# Reshaping a minibinder against CheW

The binder covers a surface of CheW made mostly of beta strands, where valine, isoleucine and leucine side chains lie among exposed backbone groups, bordered by a short helix and loops bearing charged residues. CheW, the target, is a bacterial chemotaxis protein. The binder is a helical minibinder of 66 residues.

Target sequence: MSTEEKKGLKQQQLVSFRLGVEEYGVSIMKVQEIIRMQEITKVPQMPDFIEGIINLRGNVIPIIDLRKRFGLSCAEKTIDSRIVVVSVRERIVGIIVDGVSEVLRLSEEQIEPPPPAVSTAGREYIKGVGKLEKRLLILLDIDKILSSEEHNVIESAI

Starting binder sequence: SAARMMELDNQKFDLFKELVRLMKEARALEKAGKDTPAAQEKYRKLLEKNRIKMAEVEALIKAEMQ

Predicted complex (target, then binder):
């Protein structure tokens, strides 16, 4: 197996986006599409981080605010805000982001384990940190952004 | 096969790179107040073409994983 083939199998292909001042990345294999903000229909008695639902070409998709899910400050949505539609354990959900930055490849050498301050129990959704020239990218394991209980709540409501 | 999946992954990567570029271009026109009806139609068509190609690649990826 050539060196190029081995490196190609270990590259991370990511969509990067902003949540506040932080930049996050998610595997393109988990991303279905990126759409402009739409009006979100509130669903009663859902956890606070569930903004509601949208209808995307006939499919009802729950919309999640990761800033609320992660306990971050929630700035108002802007015209730069987007919905990143992702597959989370084979279910389609939308994530509100403050803007989509780029689509990029990271090599294994650019990826480090999470910093000690982030590396705690209950933060399984952080799988690493990507090093870019002048900034850091927080790498998300999209299948772990919701707990098993949270998945059950969403499944029972929609 | 591994080679087939890598090719499909690269196609998906290129389509997302195009998608983000198109969205940023359309957004730049909006910020500049230059998103004329003609510009809106241009980007609507480009974005729809991209979406169709993406759906085709997704279907091929699903078939390869079976």
């Amino acid at each position: 197996m050539s060196t190029e083939e081995k490196k190609g199998l270990k590259q991370q292909q990511l969509v990067s986006f902003r949540l506040g001042v932080e930049e996050y990345g998610v595997s393109i294999m988990k991303v279905q599409e990126i759409i402009r903000m739409q009006e979100i229909t509130k669903v009663p008695q859902m956890p606070d981080f569930i903004e509601g639902i949208i209808n995307l070409r006939g499919n009802v998709i729950p919309i999640i605010d990761l800033r609320k899910r992660f306990g971050l400050s929630c700035a108002e949505k802007t015209i730069d805000s987007r919905i990143v539609v992702v597959s989370v354990r084979e279910r389609i959900v939308g994530i509100i982001v403050d803007g989509v930055s780029e689509v990029l490849r990271l090599s294994e050498e650019q990826i480090e384990p999470p910093p000690p301050a982030v590396s705690t129990a209950g933060r399984e959704y952080i799988k690493g940190v990507g090093k870019l020239e002048k900034r850091l990218l927080i790498l998300l394991d999209i299948d772990k952004i919701l707990s098993s209980e949270e998945h059950n709540v969403i499944e029972s409501a929609i | 096969s591994a080679a087939r999946m890598m090719e499909l992954d690269n196609q998906k990567f290129d389509l997302f790179k195009e998608l983000v570029r198109l969205m940023k271009e359309a957004r730049a026109l909006e910020k500049a107040g230059k998103d004329t009806p003609a510009a809106q139609e241009k980007y609507r068509k480009l974005l729809e073409k991209n979406r169709i190609k993406m759906a085709e690649v997704e279907a091929l990826i699903k078939a390869e994983m079976q």

All structures and binding outcomes here are computed predictions, not measurements. Each round makes one change to the best design so far, and the change is carried forward only if the variant ranks higher.

## Round 1: Asn10Arg

Asn10, in the binder's first helix, hydrogen-bonds to the target's Gln13 and Arg105. Does binding rise after Asn10Arg?

Result: No, it is predicted to fall. The variant cannot be placed reliably on CheW, so its contacts are unknown. Arginine may be repelled by the target's Arg105.

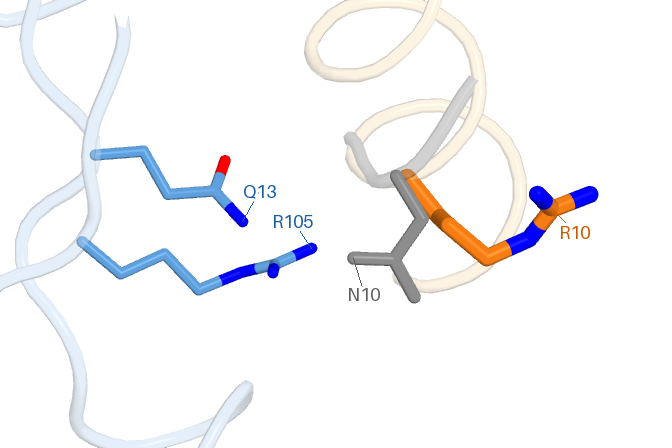
Asn10Arg near target Gln13 and Arg105, with the old side chain gray, the new one orange and target residues blue. Throughout, dashed lines are the polar contacts of just the one model drawn; only those that persist from model to model count as bonds in the text.

## Round 2: Lys12Leu

Lys12, in the binder's first helix, rests against target Ile28 and hydrogen-bonds to the backbone of Ile28 and Val31. Should the Lys12Leu variant bind worse than the best design so far?

Result: Yes, it is expected to bind worse. No dependable complex emerges. Leucine's side chain cannot donate hydrogen bonds, which probably costs the binder an anchor.

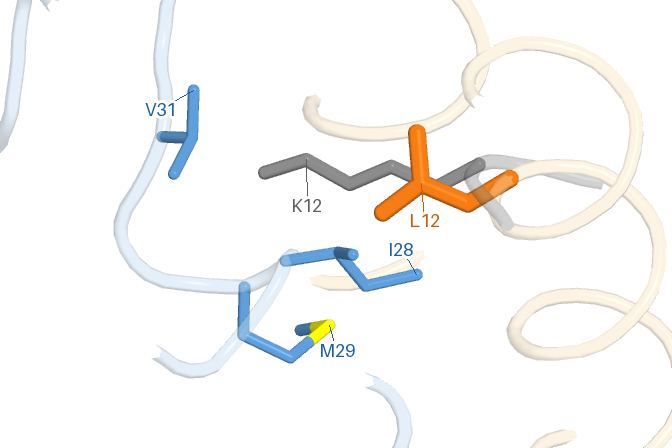
Lys12Leu beside target Ile28, Met29 and Val31.

## Round 3: Glu58Leu

Glu58, in the binder's second helix, only grazes target Gln32. How does binding shift, if at all, with Glu58Leu?

Result: Predicted binding shifts upward, and the change is kept. Leu58 settles against Gln32, while binder Lys17 gains packing with target Val103 and binder Ile61 leaves target Met29. An uncharged side chain may sit more easily against this strand.

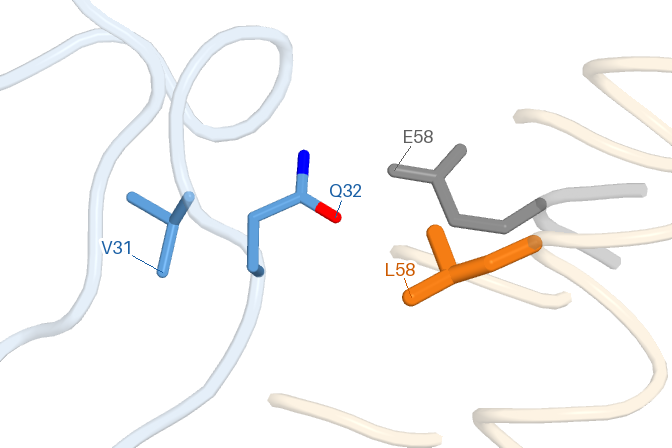
Glu58Leu beside target Val31 and Gln32.

## Round 4: Arg27Met

Arg27, late in the binder's first helix, lies against target Ile79 and forms a salt bridge with Asp80. Does the Arg27Met variant hold onto CheW as well as before?

Result: No, its modelled hold is far weaker. Methionine touches Asp80 but cannot pair with its charge, which is the likely cost. Binder Glu30 now meets target Ile79, and binder Met23 loses target Ile35.

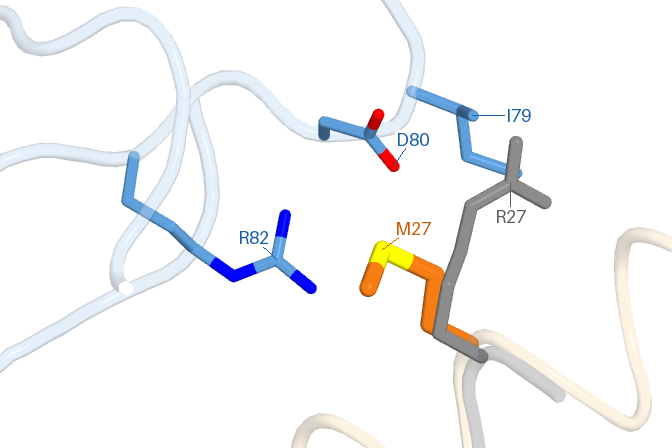
Arg27Met with target Ile79, Asp80 and Arg82.

## Round 5: Lys12Val

Binder Lys12 hydrogen-bonds to the target backbone at Ile28 and Val31. Does Lys12Val disrupt association?

Result: Yes, predicted association is severely disrupted. Valine touches Ile28 but makes neither bond, and binder Phe16 loses contact with target Gln32, Glu33 and Ile34. The lysine may help seat the next turn of the helix.

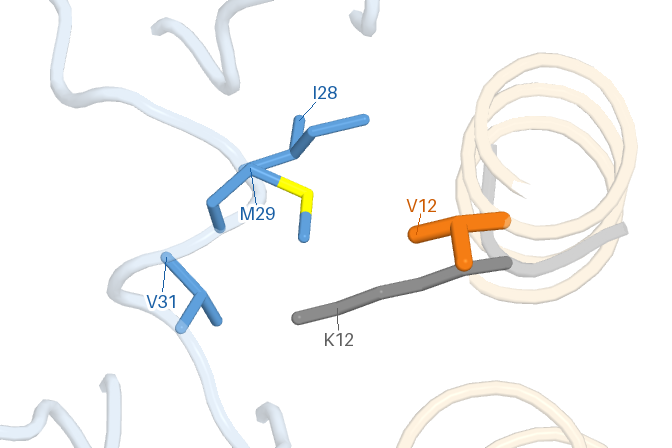
Lys12Val near target Ile28, Met29 and Val31.

## Round 6: Lys17Met

Lys17, in the binder's first helix, leans on target Val103 and hydrogen-bonds to its backbone. Does binding rise after Lys17Met?

Result: No, computed binding falls steeply. The variant's position on CheW is uncertain. Losing the backbone bond may matter in this version of the binder, but there are no reliable contacts to confirm it.

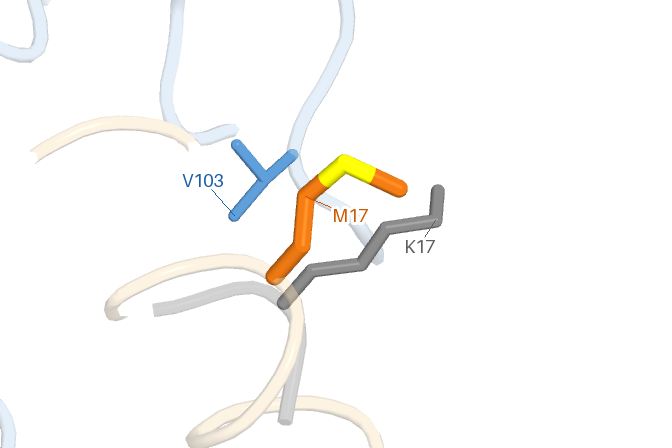
Lys17Met next to target Val103.

## Round 7: Arg27Trp

Binder Arg27 contacts target Ile79 and pairs with the negative charge of Asp80. Should the Arg27Trp variant bind worse than the best design so far?

Result: Yes, it is predicted to bind far worse. No convincing bound arrangement is found. Tryptophan cannot form the salt bridge, and its rigid rings may fit poorly against this loop.

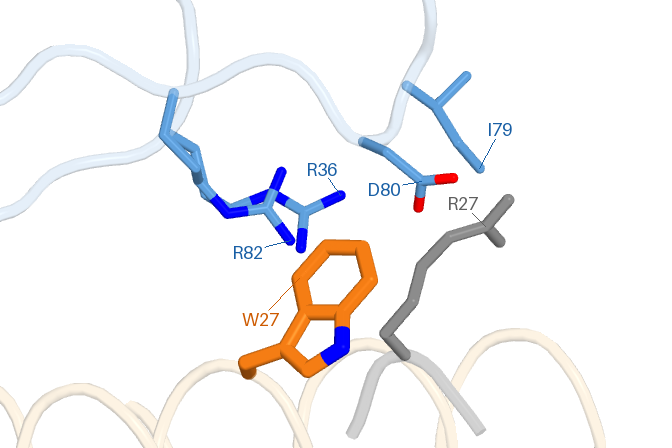
Arg27Trp, laid onto the earlier design's pose, with target Arg36, Ile79, Asp80 and Arg82.

## Round 8: Leu58Asn

Binder Leu58 sits against target Gln32. How does binding shift, if at all, with Leu58Asn?

Result: It shifts upward in the prediction, and Asn58 is carried forward. Its amide hydrogen-bonds to the backbone of Gln32, which plausibly suits an exposed strand better than nonpolar contact alone.

Elsewhere, binder Asp9 gains a hydrogen bond to target Gln13, binder Lys12 reaches target Met29, and binder Phe16 trades target Gln32 for Val15. The bonds from binder Asn10 to target Arg105 and from binder Lys17 to the target's Val103 backbone disappear.

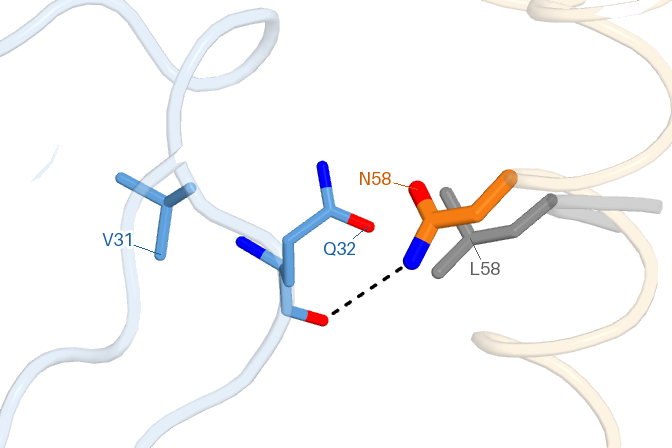
Leu58Asn beside target Val31 and Gln32.

## Round 9: Lys12Tyr

Binder Lys12 now lies along target Ile28 and Met29, still bonded to the backbone of Ile28 and Val31. Does the Lys12Tyr variant hold on as well as before?

Result: No, it is expected to hold on far less well. Tyrosine keeps the packing and the Val31 bond but loses the Ile28 bond. Among other shifts, binder Asp9 and Asn10 stop bonding to target Gln13. A hydroxyl apparently cannot replace an amino group that bridges backbone oxygens.

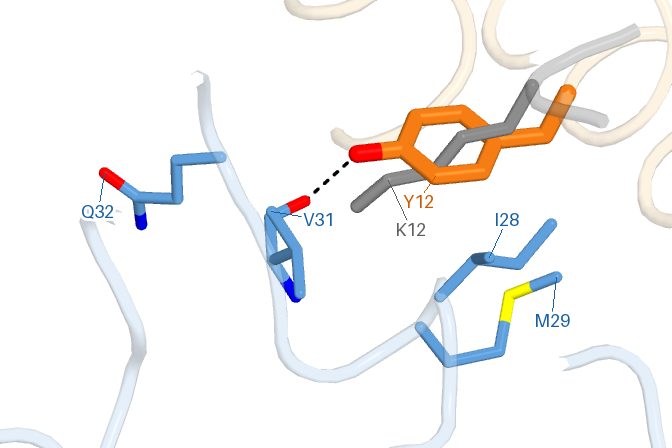
Lys12Tyr with target Ile28, Met29, Val31 and Gln32.

## Round 10: Phe13His

Phe13, in the binder's first helix, nestles among target Gln13, Ile28, Val103, Leu104 and Arg105. Does Phe13His disrupt association?

Result: Yes, modelled association is badly disrupted. Histidine hydrogen-bonds to Gln13 and keeps most neighbours but loses Ile28, while binder Val20 loses target Val103. A smaller, polar ring probably covers this largely hydrophobic patch less well.

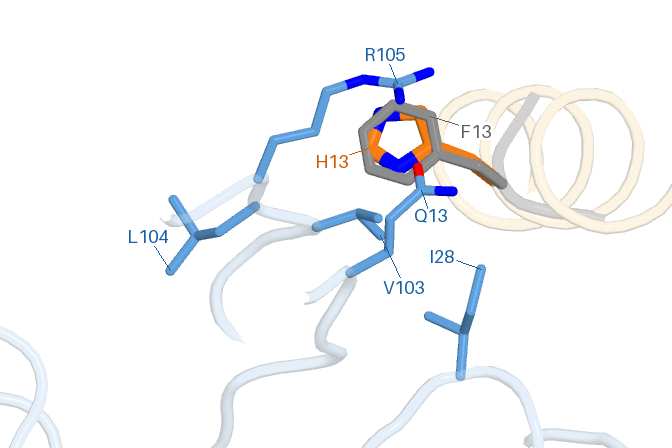
Phe13His among target Gln13, Ile28, Val103, Leu104 and Arg105.

## Round 11: Lys17Trp

In the best design so far, binder Lys17 rests on target Val103. Does binding rise after Lys17Trp?

Result: No, predicted binding stays about flat, so Lys17 remains. Tryptophan touches Val103 too. With the backbone bond already absent in this design, there may be little to lose, and the larger side chain finds no new partner.

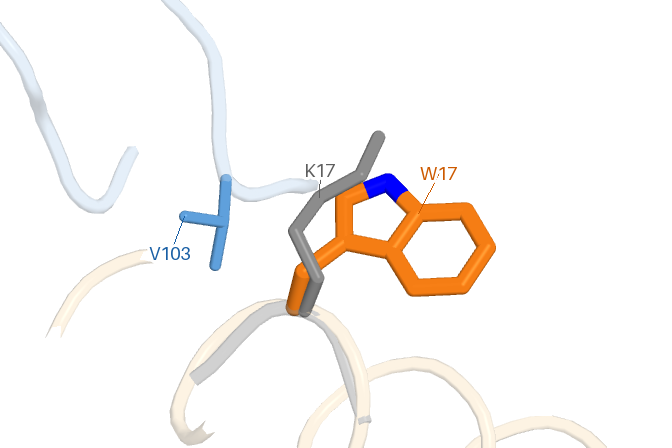
Lys17Trp next to target Val103.

## Round 12: Phe13Trp

Binder Phe13 spans from target Ile28 to the strand residues Gln13, Val103, Leu104 and Arg105. Should the Phe13Trp variant bind worse than the best design so far?

Result: Yes, it is computed to bind worse. Tryptophan keeps the strand contacts but misses Ile28. Binder Asn10 also loses its bond to target Gln13, and binder Phe16 leaves target Glu33. The larger ring system seems to be a poorer match in shape.

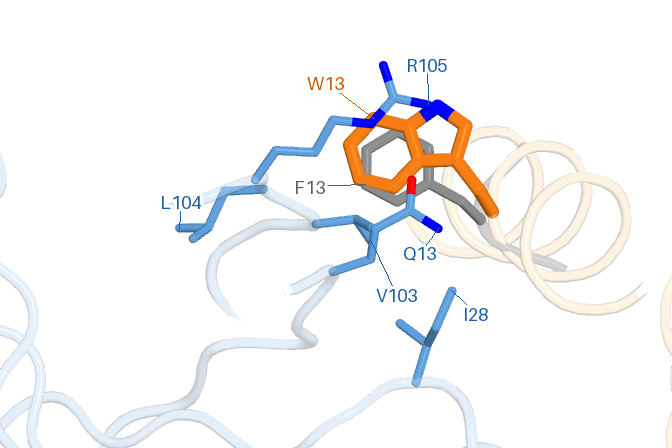
Phe13Trp among target Gln13, Ile28, Val103, Leu104 and Arg105.

## Round 13: Lys12Asn

Binder Lys12 runs alongside target Ile28 and Met29 and bonds to the backbone of Ile28 and Val31. How does binding shift, if at all, with Lys12Asn?

Result: Predicted binding shifts sharply downward. Asparagine only brushes Ile28 and Met29, and binder Asp9 loses target Gln13 and Met29. Although asparagine can donate hydrogen bonds, it is probably too short to deliver them here.

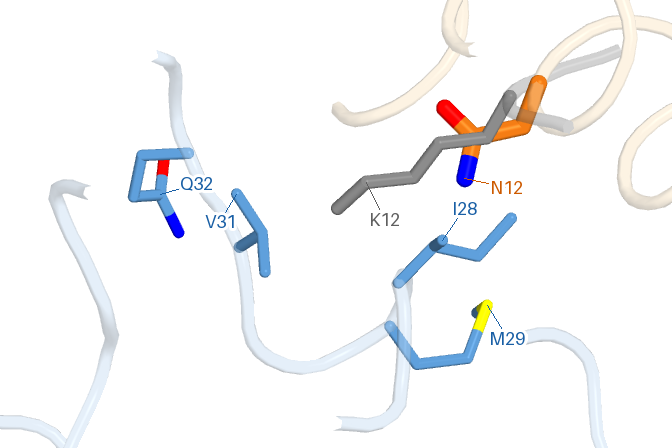
Lys12Asn with target Ile28, Met29, Val31 and Gln32.

## Round 14: Asn10Asp

Binder Asn10 hydrogen-bonds to target Gln13. Does the Asn10Asp variant hold onto CheW as well as before?

Result: Yes, about as well in the prediction, so Asn10 stays. Aspartate keeps the bond and adds a salt bridge with target Arg105. The cost of drawing both charges away from water may cancel the benefit of pairing them.

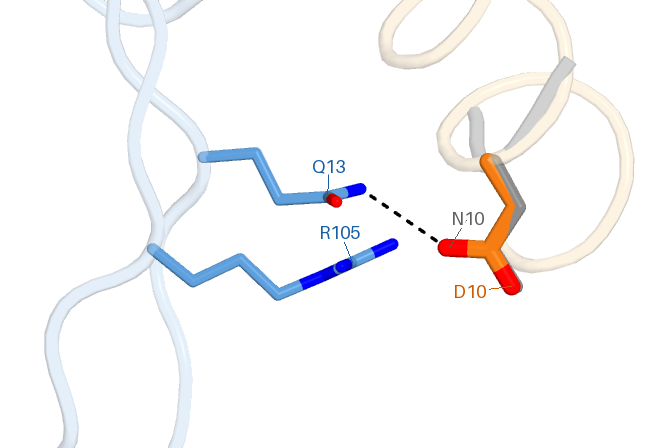
Asn10Asp near target Gln13 and Arg105.

## Round 15: Phe13Ser

The ring of binder Phe13 contacts target Gln13, Ile28, Val103, Leu104 and Arg105. Does Phe13Ser disrupt association?

Result: Yes, association is predicted to suffer greatly. Serine offers only a hydrogen bond to Gln13, and binder Phe16 and Val20 both lose target Val103. Removing the ring likely leaves a gap and loosens the packing around it.

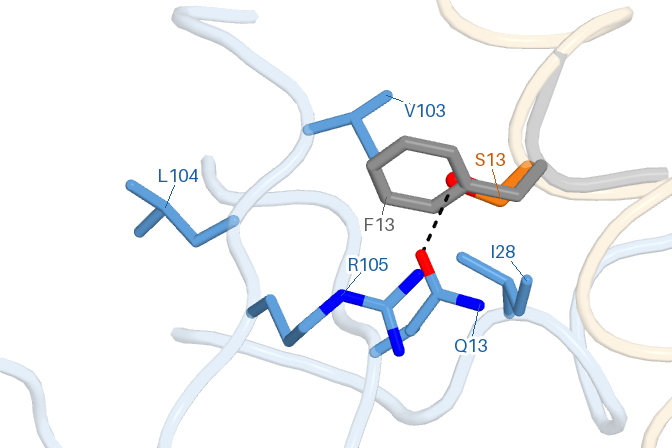
Phe13Ser among target Gln13, Ile28, Val103, Leu104 and Arg105.

## Round 16: Lys12Val

With Asn58 in the binder, Lys12 touches target Ile28 and Met29 and bonds to the backbone of Ile28 and Val31. Does binding rise after Lys12Val in this setting?

Result: No, modelled binding falls a long way, as in round 5. Valine contacts only Ile28. Gains elsewhere, such as binder Met23 meeting target Val100, apparently cannot make up for the missing backbone bonds.

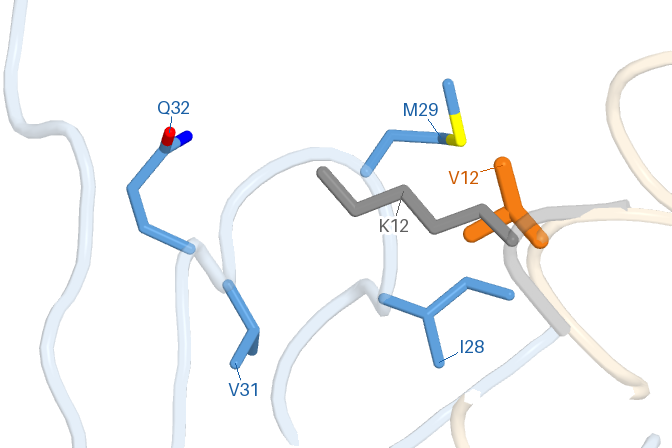
Lys12Val with target Ile28, Met29, Val31 and Gln32.

## Round 17: Phe16His

Phe16, midway along the binder's first helix, touches target Val15, Ile28, Val31, Glu33, Ile34 and Val103. Should the Phe16His variant bind worse than the best design so far?

Result: Yes, it is expected to bind far worse. Histidine retains Ile28, Val31 and Val103 and adds a hydrogen bond to the Val31 backbone. That bond probably does not repay the cost of burying a polar ring among hydrophobic side chains.

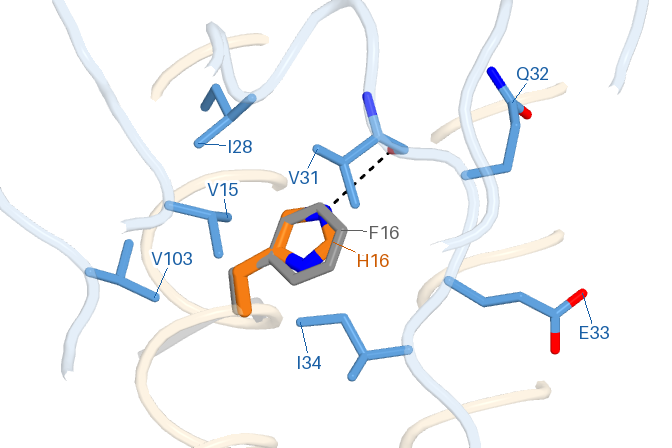
Phe16His amid target Val15, Ile28, Val31, Gln32, Glu33, Ile34 and Val103.

## Round 18: Arg27Tyr

Binder Arg27 meets target Ile79 and makes a salt bridge with Asp80. How does binding shift, if at all, with Arg27Tyr?

Result: Computed binding shifts downward. Tyrosine preserves the contact with Ile79 but not the salt bridge. Together with the methionine and tryptophan variants, this suggests that positive charge matters here.

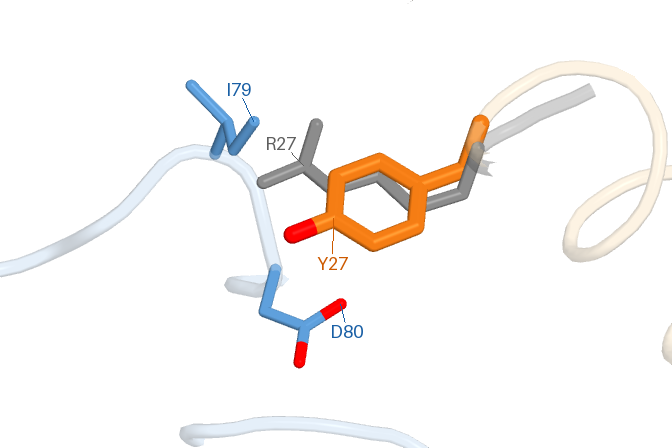
Arg27Tyr beside target Ile79 and Asp80.

## Round 19: Phe16Leu

Binder Phe16 is surrounded by target Val15, Ile28, Val31, Glu33, Ile34 and Val103. Does the Phe16Leu variant hold on as well as before?

Result: Yes, and it is predicted to hold on even better, so the change is kept. Leucine touches just Ile28, Val31 and Val103, as histidine did, but is nonpolar. Binder Asn10 and Lys17 regain their bonds to target Arg105 and the Val103 backbone, respectively, and binder Met23 again meets target Ile35. Binder Asp9 loses its bond to target Gln13, and binder Lys12 leaves target Met29. A smaller hydrophobic side chain may let the whole helix seat better.

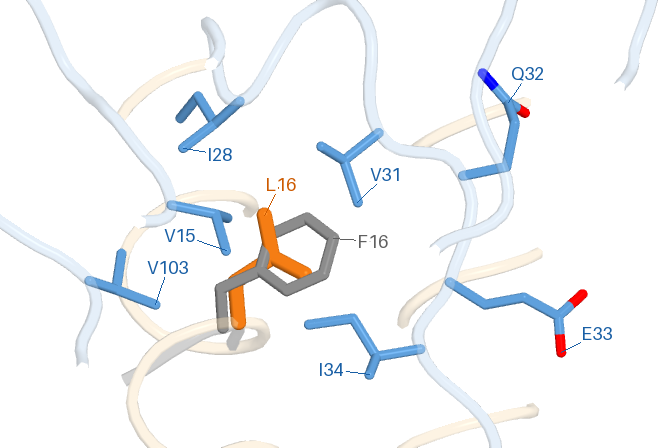
Phe16Leu amid target Val15, Ile28, Val31, Gln32, Glu33, Ile34 and Val103.

## What does CheW want from a binder?

The best design overall comes from round 19. It differs from the start by Phe16Leu and Glu58Asn, ranks far higher in predicted binding, and has a confidently modelled interface.

Final binder sequence: SAARMMELDNQKFDLLKELVRLMKEARALEKAGKDTPAAQEKYRKLLEKNRIKMAEVNALIKAEMQ

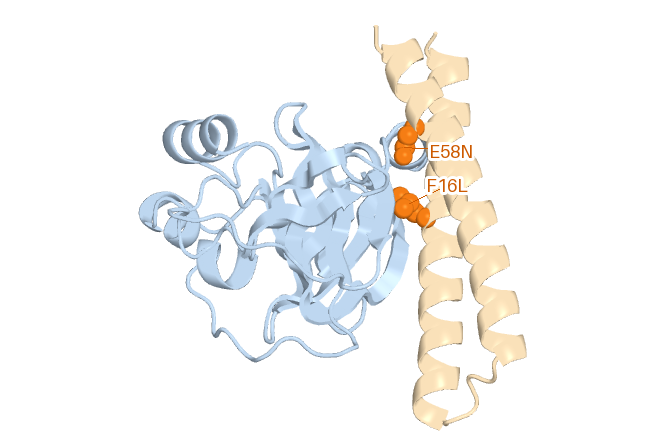
The final complex, with CheW pale blue, the binder pale orange and the side chains that differ from the start as orange spheres.

The predictions favor a helix with a well-fitted hydrophobic centre over the target's Ile28, Val31 and Val103. Of the side chains tried, phenylalanine does best at binder position 13 and leucine at 16. Binder Leu19, Val20 and Met23 extend this nonpolar face, though they are not varied here.

On either side, the predictions favor long, positively charged anchors: binder Lys12 to bond with the target backbone at Ile28 and Val31, and binder Arg27 to pair with target Asp80. At binder position 58, asparagine bonded to the target's Gln32 backbone ranks above leucine, which ranks above glutamate. Binder position 10 accepts asparagine or aspartate but fares worse with arginine. Position 17 is less clear, since tryptophan is tolerated in one design and methionine does badly in an earlier one.

The predictions argue against polar side chains at binder positions 13 and 16, extra bulk at 13, and neutral replacements at 12 or 27. They also caution against judging a change by one added contact: a new hydrogen bond in the hydrophobic centre can accompany a large predicted loss, while a side chain that touches less of CheW can give a better predicted fit overall.